Substitutions in an antibody Fv against a USP8_dimer domain-containing protein

The target was a USP8_dimer domain-containing protein from Panagrellus redivivus, possibly a single domain of it: MPLIKVCQSLDSLYNIAMAYLTEKDIEKAFGYFLRFVDAVVEQLPKHPNYSSITPEYNDKLCRRTIHAISTAEKLKTEIFKSYCS

The starting binder was an antibody Fv with heavy and light variable domains: VH: DVQLQESGPSLVKPSQTLSLTCSVTGDSVTSQSWSWIRKFPGNRLEYMGFVNRSGSTGYNPSLKSRISITRDTSKNQYYLDLNSVTTEDTATYYCANSKLDYWGQGTLVTVSA VL: DIVLTQSPATLSVTPGNSVSLSCRASQSIEGGLHWYQQKSHESPRLLIKYAEILESGIPSRFSGSGSGTDFTLSINSVETEDFGMYFCQQNESRISTFGGGTKLEIK

Folding the sequences together gives this model.
């Protein structure tokens, strides 16, 4: 898969997670934030053209990854409360 | 299109529970996430919390020990209960979908002895 | 918690002039910043979503811009119907917060 298509998929994952967060569908938002983090941290660095990512786009990925991790941790806590109640 | 209508008392005494109903028409109460927001005198808005499609809730930390949001699918309604109210809870209360693009008209609740 | 600070608190303008309203966030916002209008005795109305996207049915004289911690709502050629309160709101976290508002009033 071309790098540009991979980046488009990352943007889509994050945007879907944000849409679910906005509408307070916390279970779905949690899942999409985790998929985004996995794709950025585990999958993207393995791409043959990974070195072609611009500094500007990489900075955006870093900010979004930090937000996604922090938000997923908070959502996990609330979801587990629902299951244990 | 979705329509939301708040109902409940306009006057509540301190220490009592404030209970409001939001009646939803044009959509099922289980098809979206629904929120409560309030506007204080002086025009400050506060997001109170939500109940989502799966029935999960989330509450503003400043209200977490006092607030409960529930729904009734047979009546197509969702509810706000705010316990142990004080005069500082005097506000206009709005129900809305959680995207906050559909709002009820709001109901003024005064907390006074 | 993400604190949203709006300035100025009150903005007086003659119809026909353009204005900009500021919203500053205590933490970087990656995209969950929205703008609402509330006129006297009305419910809030969504104007701008995700900092820059105009909501359907909102006049094109409204626009949003900004990123990170600094966001702006602009109204080009203010009309008499535009007077009222303006709020920014964040959905960057699980629990939303609102800015303190800017009152737009006739000069």

The site comprised a short target loop, Lys24 and Asp25, its flanking helices, and a helical surface running from Arg63 to Ser82. The heavy chain met target residues Glu23 to Glu27, largely through CDR-H2. On the light chain, CDR-L1 faced target Tyr14, Arg63 and Arg64, while CDR-L3 reached target Thr22, Lys24, His67, Leu75 and Glu78.

Numbering is sequential along each chain rather than by an antibody scheme. Binder residues are labelled heavy or light, and all others belong to the target. All structures and binding outcomes described here were computed, and none was measured. Each trial modified the working design, the best one up to that point.

1. Heavy S56T with light E92A increased predicted affinity. Heavy Thr56 kept the serine's hydrogen bond to Glu27, although heavy Ser54 lost its own. Light Ala92, like the glutamate before it, lay against His67 and bonded to it through the backbone, so that contact needed no acidic side chain. The contacts did not explain the gain or assign it to either substitution, and both entered the working design.

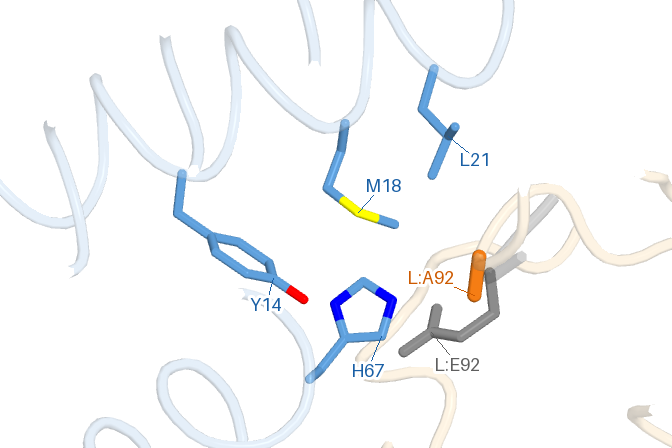
Light E92A is shown near target Tyr14, Met18, Leu21 and His67, with the old side chain gray, the new one orange and target residues blue. Only one of the repeated predictions is pictured each time, with dashes for its possible hydrogen bonds; some don't hold up in repeat predictions, and the text doesn't count them.

2. Predicted affinity decreased sharply with heavy S33G and light S96E, and the pair was discarded. Glycine removed the hydrogen bond from heavy Ser33 to the Glu23 backbone. Light Glu96 replaced a hydrogen bond to Lys24 with a salt bridge, while light Asn91 moved its bond from Lys24 to Thr22. Either the missing hydroxyl or crowding around the lysine could have been responsible.

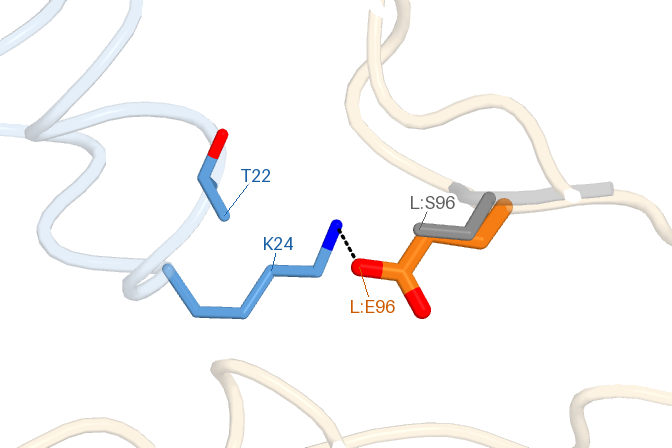
Light S96E is shown with target Thr22 and Lys24.

3. Heavy N52L was expected to reduce affinity greatly and was rejected. The asparagine, in CDR-H2, had hydrogen-bonded to Glu27 and the Lys24 backbone. A leucine side chain can make neither bond, a plausible cause, but the complex could not be modelled reliably enough to inspect.

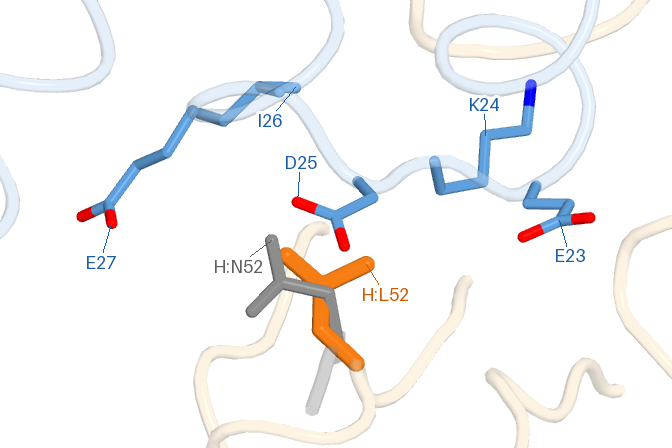
Heavy N52L is shown beside target residues Glu23 to Glu27.

4. Light S93R decreased predicted affinity and was not kept. The serine had only grazed Leu21 and Lys24. Arginine gained a backbone hydrogen bond to Lys24 but brought its positive charge near Lys74, and light Glu30 lost contact with Tyr14. Repulsion may have outweighed the new bond.

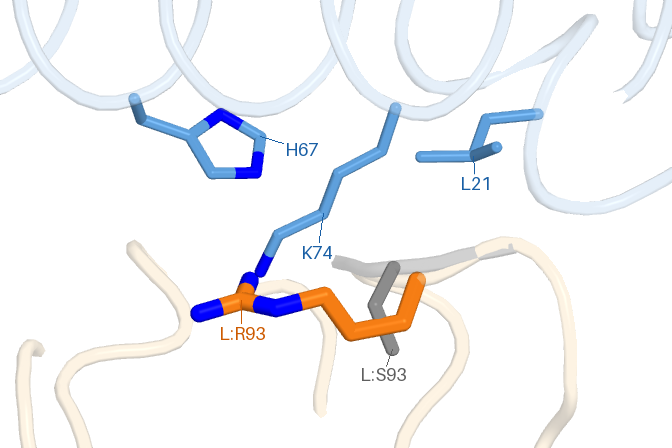
Light S93R is shown with target Leu21, His67 and Lys74.

5. With heavy N52S/G58D, predicted affinity fell, so the working design stood. The shorter heavy Ser52 lost both of the asparagine's hydrogen bonds, although heavy Ser33 and heavy Ser54 picked up bonds to the same partners. Heavy Asp58 placed a negative charge against Glu78, which glycine had scarcely reached. Either change could have carried the cost.

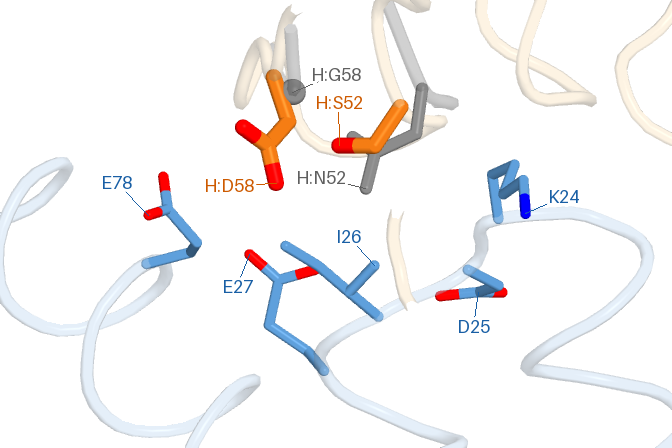
Heavy N52S/G58D is shown with target Lys24 to Glu27 and Glu78.

6. Heavy N52W/G58R brought a large decrease in predicted affinity and was dropped. Arginine could in principle complement Glu78, but no dependable binding geometry emerged. All three trials that replaced heavy Asn52 had now fared worse, suggesting that its small amide suited the target loop, though only trial 3 isolated the position.

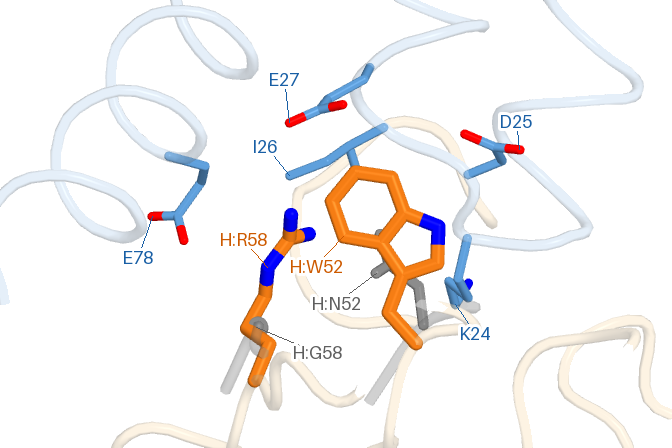
Heavy N52W/G58R is shown with target Lys24 to Glu27 and Glu78.

7. Light R94L was expected to enhance affinity and joined the working design. Leucine gave up the salt bridge to Glu78 but preserved the backbone hydrogen bond to Lys24 and the packing against Leu75 and Glu78. Heavy Ser33 also gained contact with Lys24. A compact nonpolar side chain probably suited this partly hydrophobic surface better, since a salt bridge does not always repay the cost of removing water from its charges.

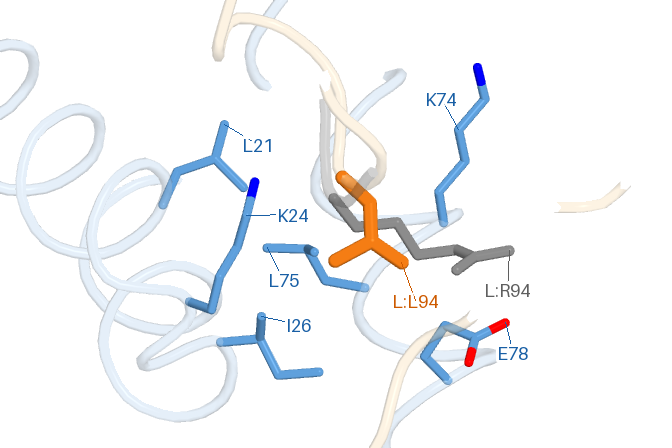
Light R94L is shown among target Leu21, Lys24, Ile26, Lys74, Leu75 and Glu78.

8. Light I29M/Y50I left predicted affinity about the same and was not adopted. Light Ile29 had made marginal contact with Met18, and light Tyr50 had hydrogen-bonded to Thr22; neither replacement touched the target consistently. Light Asn91 also lost its bond to Lys24. New bonds from heavy Thr57 to Lys81 may have compensated.

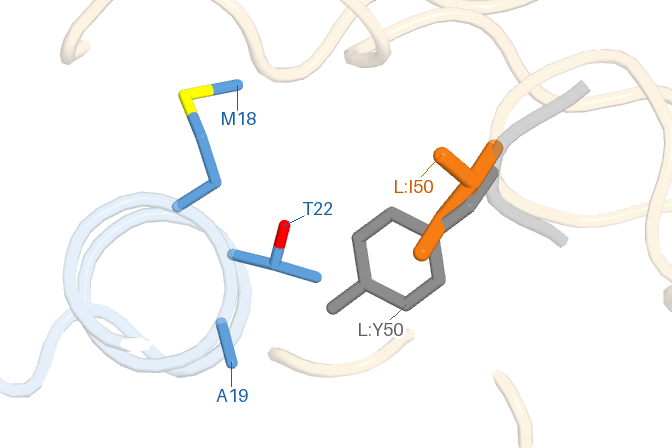
Light Y50I is shown with target Met18, Ala19 and Thr22.

9. Heavy F50W/R53Q made little difference to predicted affinity and was set aside. Tryptophan covered Lys24 and Ile26 as phenylalanine had. Glutamine gave up the arginine's salt bridge to Asp25, while heavy Lys99 formed one with Glu23, perhaps balancing the loss.

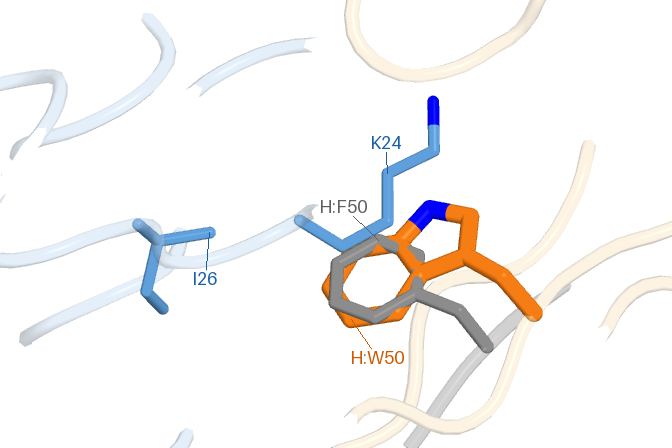
Heavy F50W is shown with target Lys24 and Ile26.

10. After heavy S54R, predicted affinity was essentially unchanged, and the serine stayed. Where serine had hardly reached Glu27, arginine formed salt bridges with Asp25 and Glu27. It also approached Lys28, whose like charge may have cancelled the benefit.

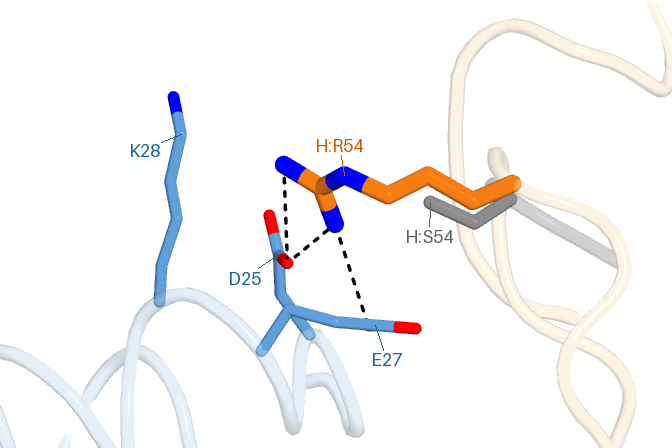
Heavy S54R is shown with target Asp25, Glu27 and Lys28.

11. Light N91A had no appreciable effect on predicted affinity and was not retained. Alanine lost the asparagine's contact with Thr22 and hydrogen bond to Lys24, and only brushed Met18 and Leu21. Heavy Lys99 meanwhile gained contact with Thr22 and a salt bridge to Glu23. The amide at this CDR-L3 position therefore appeared dispensable.

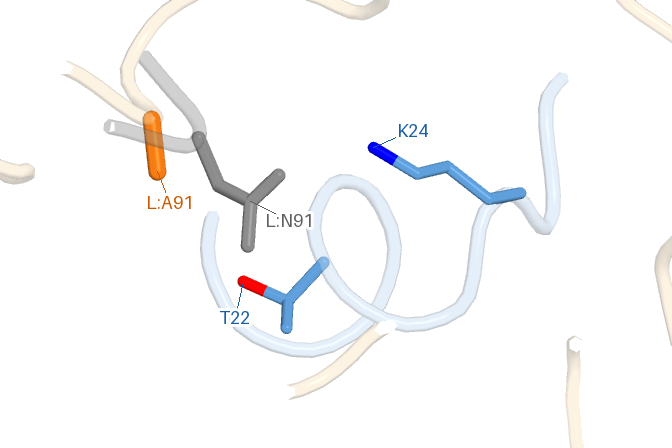
Light N91A is shown with target Thr22 and Lys24.

12. Light I29V/S96R was expected to reduce affinity and was rejected. Light Val29 remained at the fringe of Met18. Light Arg96 bonded to the Thr22 backbone but set a positive charge beside Lys24, the serine's former hydrogen-bond partner. That repulsion was the likelier cause, although the substitutions were not tested separately.

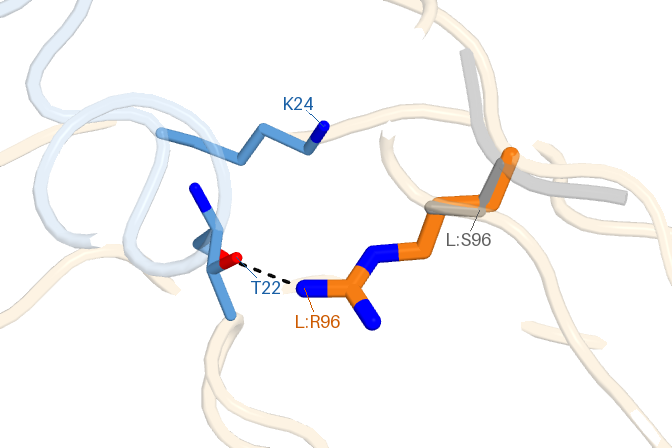
Light S96R is shown with target Thr22 and Lys24.

13. Heavy T57A with light S28G held predicted affinity roughly level, and neither was carried forward. The original residues had made only glancing contacts, with Glu78 and Arg63 respectively, and their replacements made no stable ones. Both positions seemed peripheral.

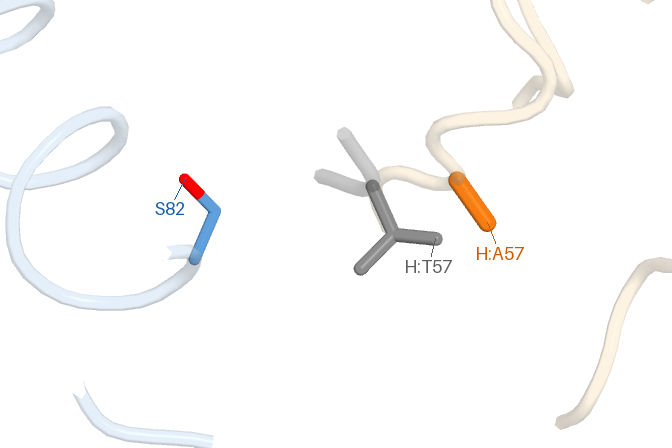
Heavy T57A is shown with target Ser82.

14. Heavy F50Y with light L94K lowered predicted affinity steeply and was discarded. Heavy Tyr50 stayed against Lys24 but lost Ile26. Light Lys94 restored a salt bridge to Glu78 but lost Leu75. Each more polar side chain thus gave up a hydrophobic partner, a likely penalty that could not be divided between them.

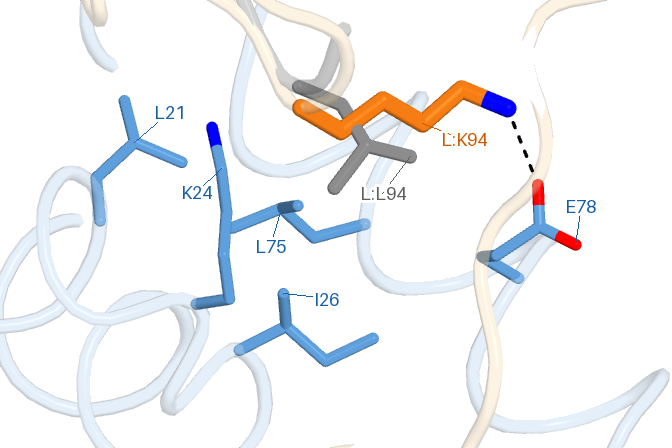
Light L94K is shown among target Leu21, Lys24, Ile26, Leu75 and Glu78.

15. Heavy S54R with light N91V increased predicted affinity, and both entered the working design. Heavy Arg54 formed a salt bridge with Glu27. Light Val91 lost the hydrogen bond to Lys24 and sat loosely by Met18, Leu21 and Thr22, while light Ala92 gained packing against His67 and light Leu94 against Leu21. Because heavy S54R alone had been neutral, the gain appeared to need the valine, by itself or together with the arginine. Unlike alanine in trial 11, its branched side chain may have helped to seat CDR-L3.

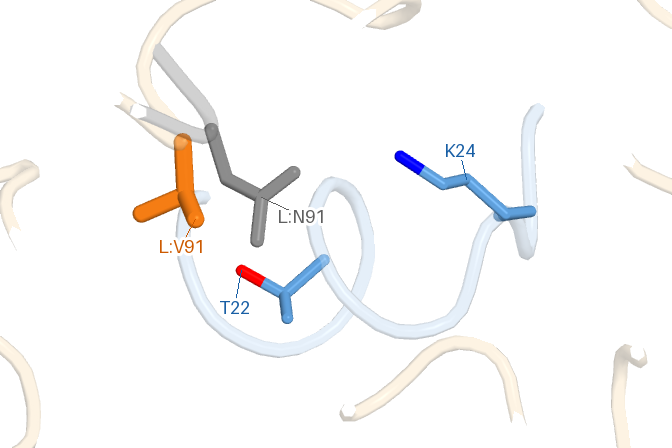
Light N91V is shown with target Thr22 and Lys24.

16. Light G31E/S96D produced no clear change in predicted affinity and was not adopted. Light Glu31 formed a salt bridge with Arg64, where glycine had made no lasting contact, and light Asp96 turned a by now marginal contact with Lys24 into another. Light Leu94, however, lost its packing against Leu21 and Ile26, which may have offset the new charge pairs.

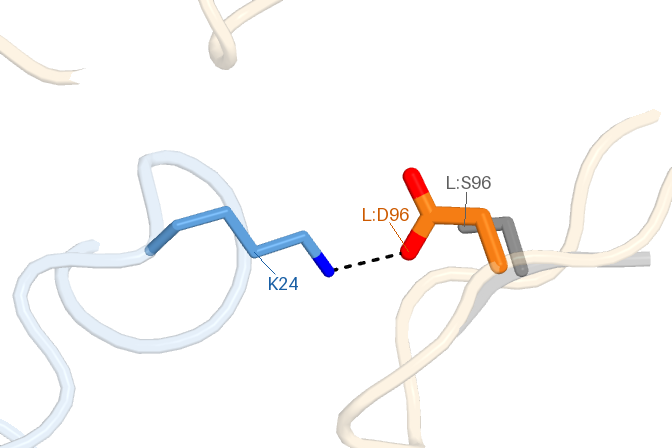
Light S96D is shown with target Lys24.

The best design was that of trial 15, carrying heavy S54R/S56T and light N91V/E92A/R94L. Its predicted affinity was far above that of the start, and its interface was modelled with confidence.

Its sequence was: VH: DVQLQESGPSLVKPSQTLSLTCSVTGDSVTSQSWSWIRKFPGNRLEYMGFVNRRGTTGYNPSLKSRISITRDTSKNQYYLDLNSVTTEDTATYYCANSKLDYWGQGTLVTVSA VL: DIVLTQSPATLSVTPGNSVSLSCRASQSIEGGLHWYQQKSHESPRLLIKYAEILESGIPSRFSGSGSGTDFTLSINSVETEDFGMYFCQQVASLISTFGGGTKLEIK

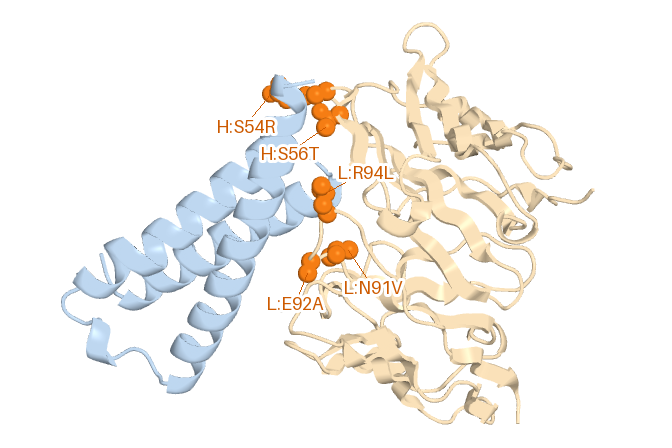
The whole final complex is shown with the target pale blue, the binder pale orange and the side chains that differ from the start as orange spheres.

Overall, the predictions favored a binder that surrounded target Lys24 and hydrogen-bonded to its backbone. That meant a small amide at heavy 52, a largely nonpolar aromatic ring at heavy 50 covering Lys24 and Ile26, and probably serine at heavy 33. In CDR-L3 they favored compact nonpolar residues: light Leu94 against Leu21, Ile26 and Leu75, light Ala92 against His67, and light Val91 alongside. Salt bridges joined heavy Arg53 to Asp25, heavy Arg54 to Glu27 and light Glu30 to Arg63, but adding charge pairs did not by itself raise predicted affinity. The changes to avoid, several inferred from paired substitutions, were replacing heavy Asn52, placing positive charge near Lys24 or Lys74 from light 96 or light 93, and trading hydrophobic contact for a salt bridge to Glu78.